Editing a minibinder against an AHSA1-like protein

The target was the Activator of Hsp90 ATPase AHSA1-like N-terminal domain-containing protein from Anaeramoeba flamelloides.

Target sequence: MSKWNVGNFHWEEINLNKWAKERLEELITNDDLAFGDFEAGKMMLESVEVSGDAYINVRRGKRIPGWELTIQIKIKGHITGSEESIKKKYSCGLKFRNVAEGEEEHEYIVTHSCDKKFEQVPGFLQKKVVPKVLEQIRILIKEIREK

Starting binder sequence: PEVIIVPSPHGRLLYIQTIDAESGRLYVEQTPLPADASDEEIAEAMREFDEFKREVVEEEEAAAQ

This is the structural model for those sequences.
């Protein structure tokens, strides 16, 4: 092996995609405090899907973590308490993007969606659910950096 | 779409919301803006939101089937 190949040509990338996706899905799923009783009804996690990349580059003995993730959360629930409703069911979406190395939390782009007739649901998402998801993202990022 | 801009420790925060005419669903996005963002920068953020909202609508419709 020639010396021009050592260290400069021979680099490694440790792929963390599967682990990061499964770990973040686990973290969000296990944080039941973000979901639960909701005034006159219930809000429940339906699914979490994490996409994008997570990795560690090893170059010249230096470990450099990186990530660029999109998190899609689907939420379901119901509202009770009106004469008409045994249950009024709803579904919502919540999506985080720009969750990337080099970006601070305030730079994340957060989108949520819900049927407009469930007026109290968007506020609950923003005030209660989003902060809890951000906590789980912070835990994942710390774990990536420690690998 | 309705737009609300609030100050933040890091500049401004843009809240964009709209009701999709076809689905009847409310879509809300929170995105950062520079403190001195121009009207054109705000308009670009709104265009990007509309494009992204379309993608989310497609994903939600596919999941409902």
């Amino acid at each position: 092996m020639s010396k021009w190949n050592v260290g400069n040509f021979h680099w490694e990338e440790i792929n963390l995609n599967k682990w990061a996706k499964e770990r973040l899905e686990e973290l969000i799923t296990n944080d039941d405090l973000a979901f639960g009783d909701f005034e006159a009804g219930k809000m429940m996690l339906e699914s979490v899907e994490v996409s994008g990349d997570a990795y560690i580059n090893v170059r010249r003995g230096k470990r450099i973590p990186g990530w660029e993730l999109t998190i899609q959360i689907k939420i379901k629930g119901h509202i009770t308490g009106s004469e008409e409703s045994i249950k009024k069911k709803y579904s919502c979406g919540l999506k985080f993007r720009n969750v990337a190395e080099g970006e601070e939390e305030h730079e994340y782009i957060v989108t949520h969606s819900c049927d407009k007739k469930f007026e109290q649901v968007p506020g609950f998402l923003q005030k209660k659910v989003v902060p809890k998801v951000l906590e789980q993202i912070r835990i994942l990022i710390k774990e990536i950096r420690e690998k | 779409p309705e737009v609300i801009i609030v100050p933040s420790p890091h500049g401004r925060l843009l809240y964009i919301q709209t009701i999709d005419a076809e689905s009847g669903r409310l879509y809300v996005e929170q995105t950062p803006l520079p403190a001195d963002a121009s009207d054109e920068e705000i308009a670009e953020a709104m265009r990007e939101f509309d494009e992204f909202k379309r993608e989310v609508v497609e994903e939600e419709e596919a999941a409902a089937q």

Every structure and outcome here reflects a computational prediction, and none was measured at the bench.

The first variant, Glu59Arg in the binder's helix, seemingly had lower predicted affinity than the starting design. Glu59 had only grazed target Lys74, and with arginine the binder could not be placed reliably. Reversing the charge near a lysine may have introduced repulsion. The starting design remained the current lead.

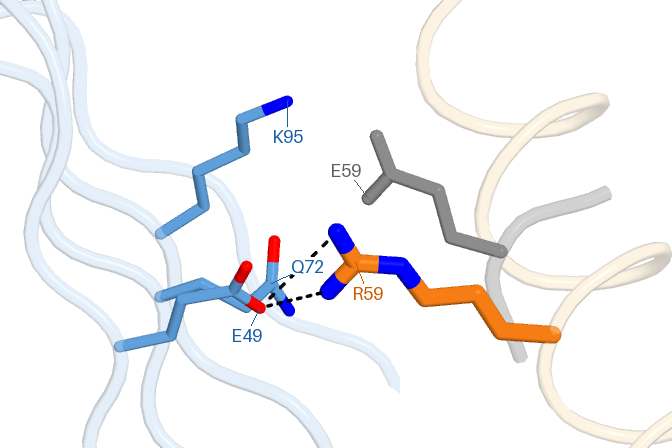
Glu59Arg is shown with the old side chain in gray, the new one in orange, and target Glu49, Gln72 and Lys95 in blue. Dashes in these pictures mark polar contacts in a single prediction; the text follows the consensus of the predictions, so the two can differ.

As a result of Val28Pro, in the binder's third strand, predicted affinity fell sharply. Val28 had rested against target His112 and shared a backbone hydrogen bond with it, part of a pairing between binder and target strands. The variant had no dependable binding mode. Proline lacks an amide hydrogen and constrains the backbone, so it probably disrupted that pairing.

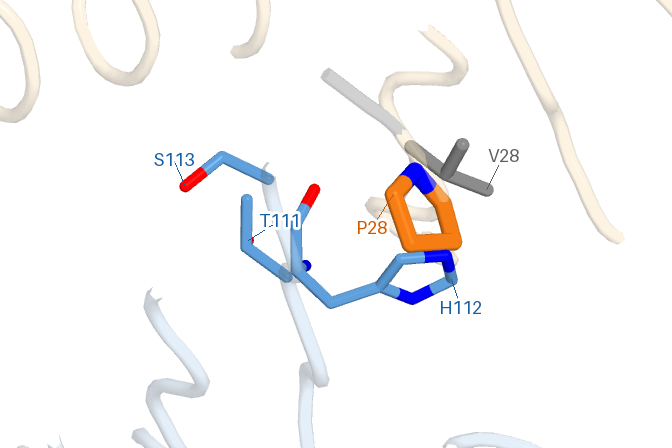
Val28Pro is laid onto the earlier design's pose, beside target Thr111, His112 and Ser113.

For Leu26Val, on the same strand, modelled binding came out about level with the current lead. Valine kept both the backbone hydrogen bond to target Cys114 and the contact with target Lys116. The shorter hydrophobic side chain apparently did the same job, and the edit was not kept.

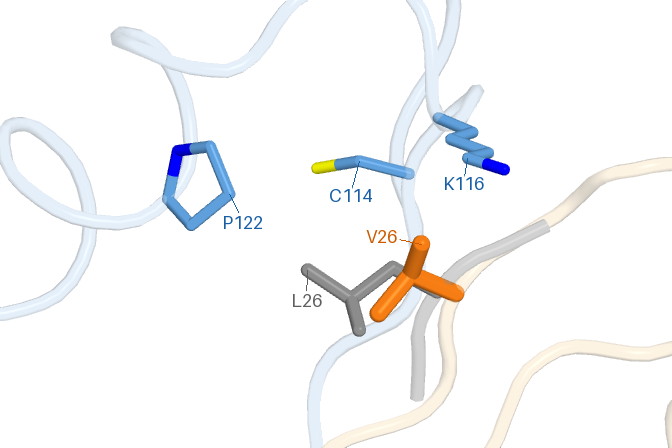
Leu26Val is shown with target Cys114, Lys116 and Pro122.

Gly24Tyr + Val28Thr on the binder sent predicted binding far below the current lead. Loop residue Gly24 had brushed target Lys116, and Val28 had lain against target His112, but now no convincing complex emerged. Tyrosine may have strained a turn suited to glycine, or threonine may have put a hydroxyl where a nonpolar surface was preferred. The two effects could not be separated.

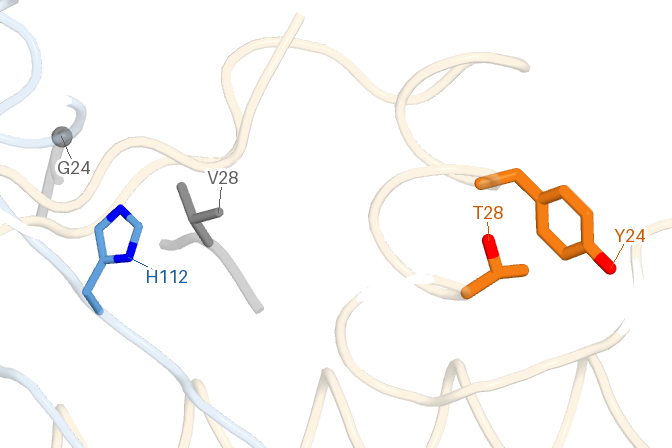
Gly24Tyr + Val28Thr is laid onto the earlier design's pose, with target His112.

Honestly, Arg25His looked like a step backward in the prediction. From the binder's third strand, Arg25 had hydrogen-bonded to the backbone of target Ser91 and leaned on target Cys114. With histidine the binder's placement became uncertain, perhaps because this shorter, mostly neutral residue could not span the same distance.

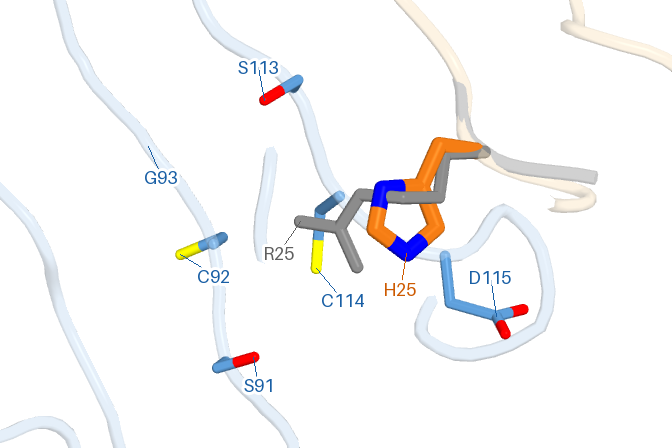
Arg25His is shown among target residues including Ser91, Ser113 and Cys114.

The Arg25Tyr variant's predicted affinity also seemed lower than the current lead's. Again no trustworthy arrangement replaced the one in which arginine met target Ser91 and Cys114. That two different rings fared poorly suggested a need for arginine's flexible reach, its charge or its hydrogen-bond donors.

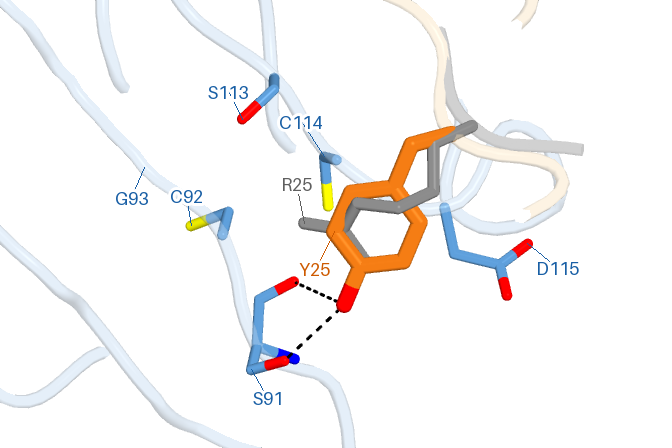
Arg25Tyr is shown with target Ser91 to Gly93 and Ser113 to Asp115.

With Glu29Trp + Ala63Ser, computed affinity decreased. On the binder's third strand, Glu29 had formed a salt bridge with target Arg97, touched Ile109 and hydrogen-bonded to Thr111, whereas helix residue Ala63 had no lasting contact. The variant found no well-defined position on the target. Crowding by tryptophan was the likelier cause, although neither edit was tried alone.

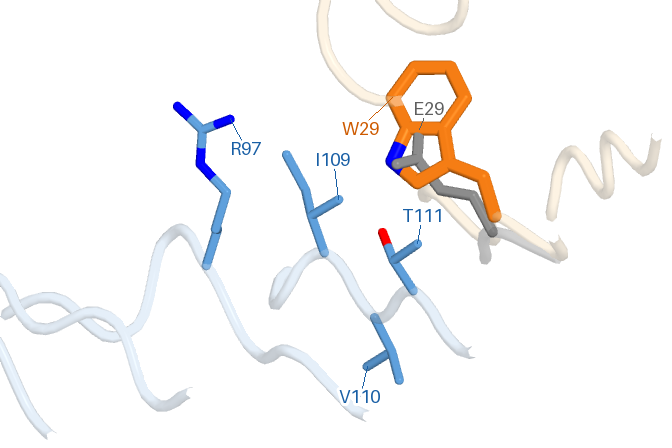
Glu29Trp is shown with target Arg97, Ile109, Val110 and Thr111.

For Glu29Gln, the predicted result was a gain in binding over the current lead. Glutamine gave up the salt bridge to target Arg97, but kept the Ile109 contact and the Thr111 hydrogen bond while also nestling against Thr111. Elsewhere, binder Arg25 gained a hydrogen bond to target Ser113, and binder Pro32 met target Tyr108 and Ile109. A neutral side chain of similar size may have let the strands settle together better. This variant became the current lead.

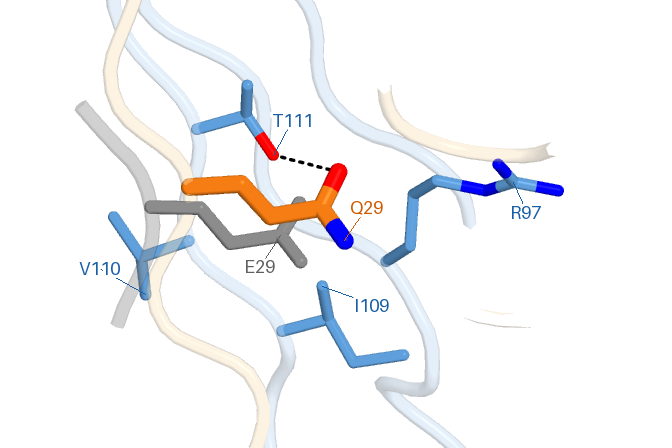
Glu29Gln is shown with target Arg97, Ile109, Val110 and Thr111.

Phe52Leu on the binder's helix left predicted binding roughly flat. The phenyl ring had covered target Lys95, Thr111, His112 and Ser113, while leucine met Arg97 instead. Binder Glu59 gained a salt bridge to target Lys95 and binder Glu60 a hydrogen bond to target Ser113, but the third strand lost contacts with target Ser91, Thr111 and Ile109. Gains and losses plausibly cancelled, and Phe52 stayed.

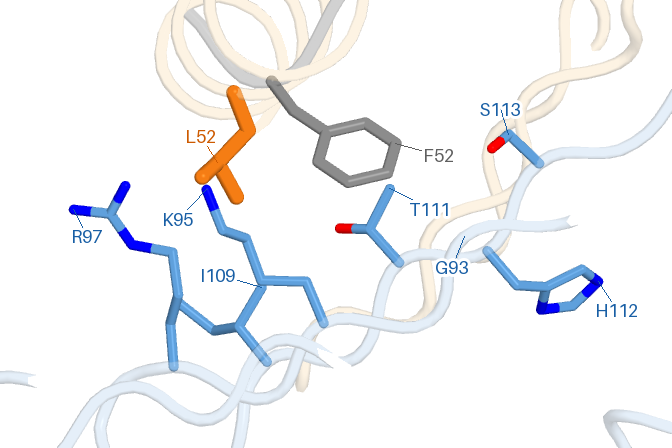
Phe52Leu is shown with target residues including Lys95, Arg97, Thr111 and Ser113.

Val28Ile + Glu55Arg frankly looked like a wash for predicted affinity. Isoleucine preserved the backbone bond to target His112, with its side chain now against target Pro122. In the helix, Arg55 lost the salt bridge that glutamate had made to target Lys95. New contacts with target Arg97 and Gln126 may have offset this and further losses at Ser91, Thr111 and Ile109. Neither edit was carried forward.

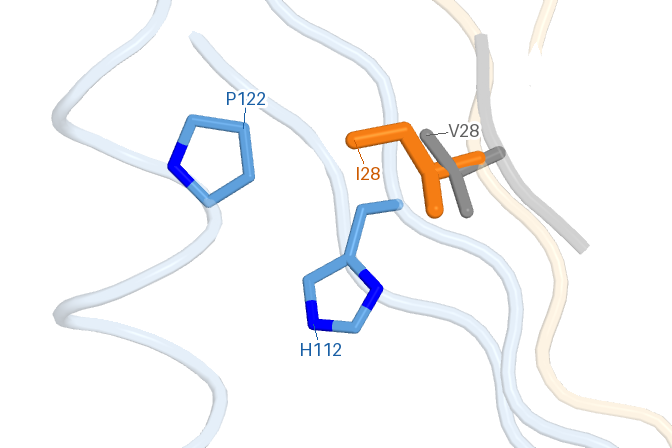
Val28Ile is shown with target His112 and Pro122.

Ala21Glu + Glu55His appeared to have higher predicted affinity than the current lead. Position 21, in the binder's second strand, had no persistent target contact before or after, and His55 gave up the salt bridge to target Lys95. Binder Arg25 and Leu26 gained contacts with target Asp115 and Lys116, respectively, and binder Gln29 hydrogen-bonded to target Arg97, while contacts with target Ser91, Thr111 and Ile109 dropped away. These exchanges did not clearly explain the gain. Both edits entered the current lead.

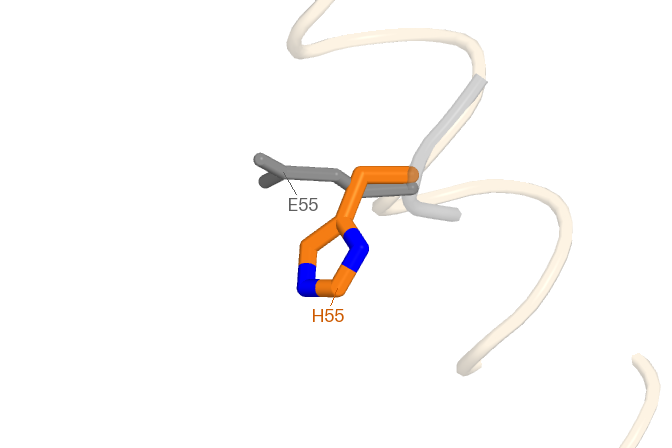
Glu55His is shown with the old binder laid onto the new pose and no target residue near enough to draw.

As a result of Gln30Glu + Glu59Ala, expected affinity dropped steeply. On the third strand, Glu30 retained the backbone bond to target Val110 and added a hydrogen bond to Gln126. Ala59 lost the salt bridge that Glu59 made to target Lys95 in the current lead, and only skimmed Lys74. The binder also traded contacts at target Asp115 and Lys116 for others at Ser91, Tyr108 and Ile109. With Glu55 already gone, removing another acidic partner for that lysine may have hurt, though the new charge at position 30 could also have contributed.

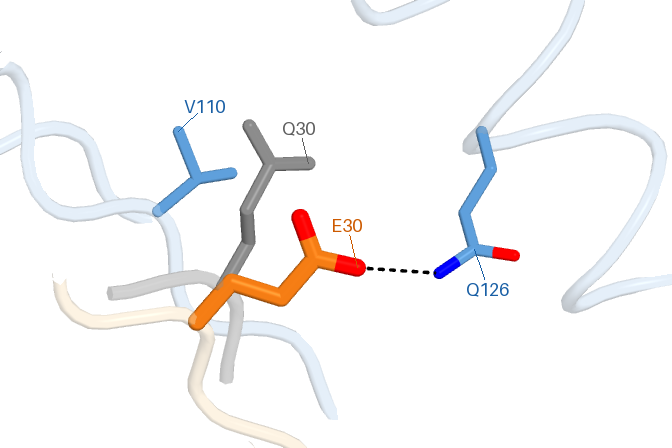
Gln30Glu is shown with target Val110 and Gln126.

For His10Asp + Glu48Gln + Glu60Pro + Ala63Ile, modelled binding showed a large loss against the current lead. In a binder loop, Asp10 lost histidine's contact with target His106. Along the helix, Gln48 just reached target Ile109, Pro60 lost a hydrogen bond to target Ser113, and Ile63 lost a faint contact with target Lys74. The salt bridge from binder Glu59 to target Lys95 also disappeared. Proline may have distorted the helix, but no single edit could be blamed.

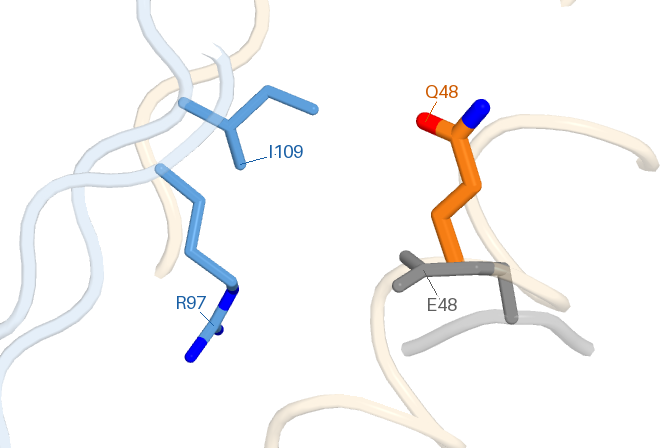
Glu48Gln is shown with target Arg97 and Ile109.

Gln30Glu + His55Glu on the binder brought predicted binding down. Glu30 kept the backbone bond to target Val110, and Glu55 formed salt bridges with target Lys95 and Arg97. Among other shifts, binder Gln29 and Phe52 lost their contacts with that arginine. Extra salt bridges were evidently no guarantee of improvement, and suspicion fell on Gln30Glu, now shared by two poorer variants.

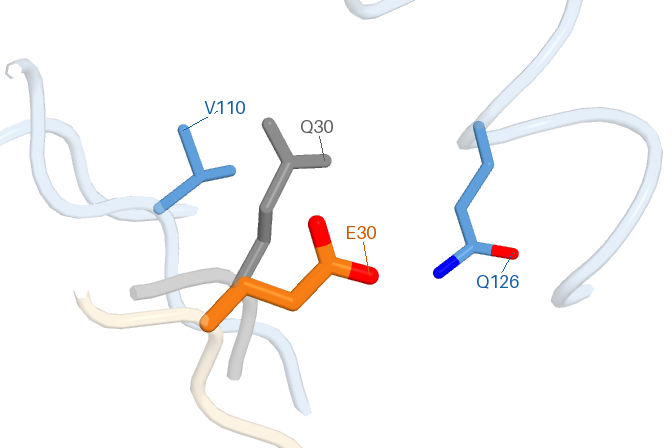
Gln30Glu is drawn beside target Val110 and Gln126.

Honestly, Glu48Phe + Phe52Tyr + His55Glu + Glu59Ala looked like an improvement in predicted binding. All four edits lay in the helix. Phe48 settled against target Arg97 and Ile109, where glutamate had made no stable contact. Tyr52 kept the ring's contacts with target Lys95 and Thr111, exchanged Arg97 for His112 and Ser113, and hydrogen-bonded to Ser113 and the Gly93 backbone. Glu55 took over the salt bridge to target Lys95 as Ala59 relinquished it.

The third strand regained contacts with target Ser91, Thr111 and Ile109 and lost others with Asp115, Lys116 and Arg97. Broader aromatic cover of the target's sheet, anchored by the tyrosine hydroxyl, was a plausible explanation for the gain, though no edit was isolated. All four passed into the current lead.

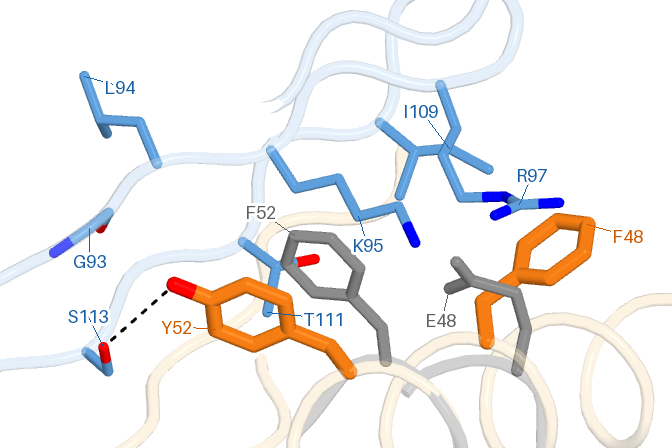
Phe52Tyr + Glu48Phe is shown with the old binder laid onto the new pose, among target residues including Gly93, Lys95, Arg97, Ile109 and Ser113.

Seemingly, Ser23Gly had higher predicted affinity than the current lead. Neither residue at this binder loop position held a contact with the target, and binder Ile19 lost its contact with target Lys116, so the contacts did not account for the result. Glycine may have eased the turn into the third strand. The edit was carried forward.

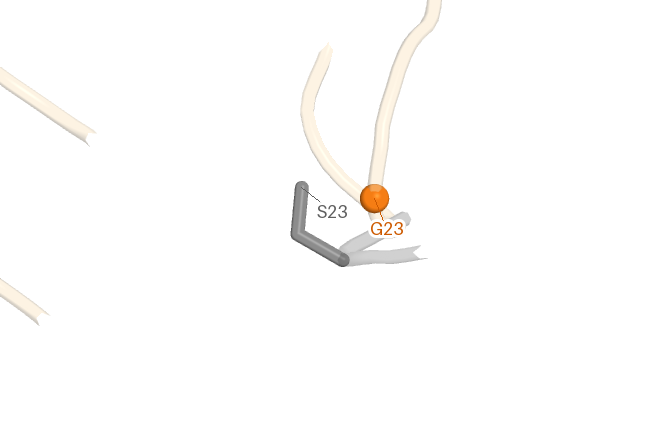
Ser23Gly is shown with no target residue close enough to draw.

With Glu51Gln + Glu55Tyr, computed affinity decreased greatly. These helix glutamates had formed salt bridges with target Arg97 and Lys95, respectively, and the variant could not be docked with any certainty. Losing both charges opposite a basic patch was the natural explanation, although tyrosine's bulk may have added to the cost.

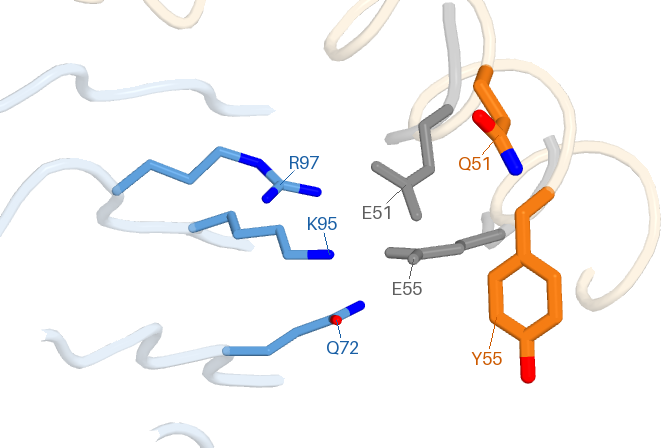
Glu51Gln + Glu55Tyr is laid onto the earlier design's pose, with target Gln72, Lys95 and Arg97.

For Gln30Met, the prediction was a loss of binding relative to the current lead. Methionine kept the backbone hydrogen bond to target Val110, so the contacts offered no clear reason. Taken with the Gln30Glu variants, the result hinted that this position preferred a side chain both polar and neutral.

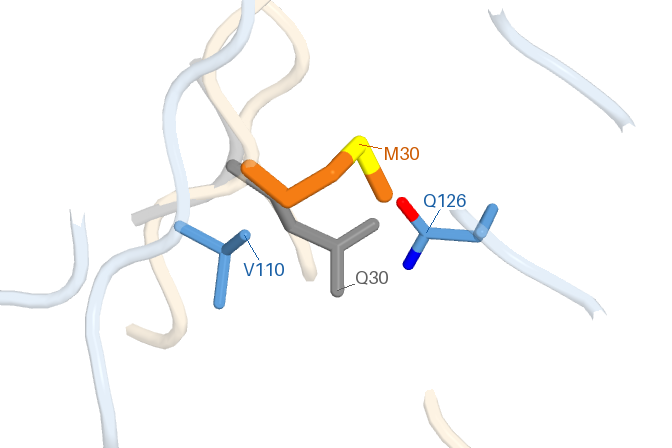
Gln30Met is shown with target Val110 and Gln126.

The best design overall was the one completed by Ser23Gly, which differed from the start by Ala21Glu + Ser23Gly + Glu29Gln + Glu48Phe + Phe52Tyr + Glu59Ala, position 55 having returned to glutamate. Its predicted binding was far better than the starting design's, and its interface was modelled with confidence.

Final binder sequence: PEVIIVPSPHGRLLYIQTIDEEGGRLYVQQTPLPADASDEEIAEAMRFFDEYKREVVEAEEAAAQ

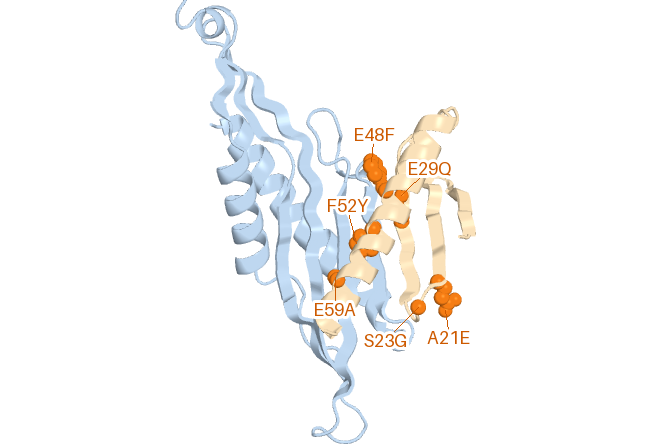
The final complex is shown with the target in pale blue, the binder in pale orange and the side chains that differ from the start as orange spheres.

Against this target, the predictions favored an intact pairing strand, with the backbones of binder Leu26, Val28 and Gln30 bonded to target Cys114, His112 and Val110. Conservative hydrophobic replacements were tolerated at binder positions 26 and 28. Arginine was preferred at 25, reaching target Ser91 and Ser113, and neutral glutamine at both 29, beside target Thr111, and 30. Glycine suited the preceding loop, and in the final complex target Lys116 made a backbone bond with binder Gly24 and a salt bridge with binder Glu21.

On the binder's helix, the favored combination was an aromatic ring at 48 over target Arg97 and Ile109, a tyrosine at 52 bonding to target Gly93 and Ser113, and acidic residues at 51 and 55 facing target Arg97 and Lys95. The predictions argued against proline in the pairing strand, histidine or tyrosine at 25, methionine at 30 and arginine at 59. Less directly, because the edits came in combinations, they also discouraged tryptophan at 29, glutamate at 30, proline in the helix and removing the acidic partners of the target's basic patch.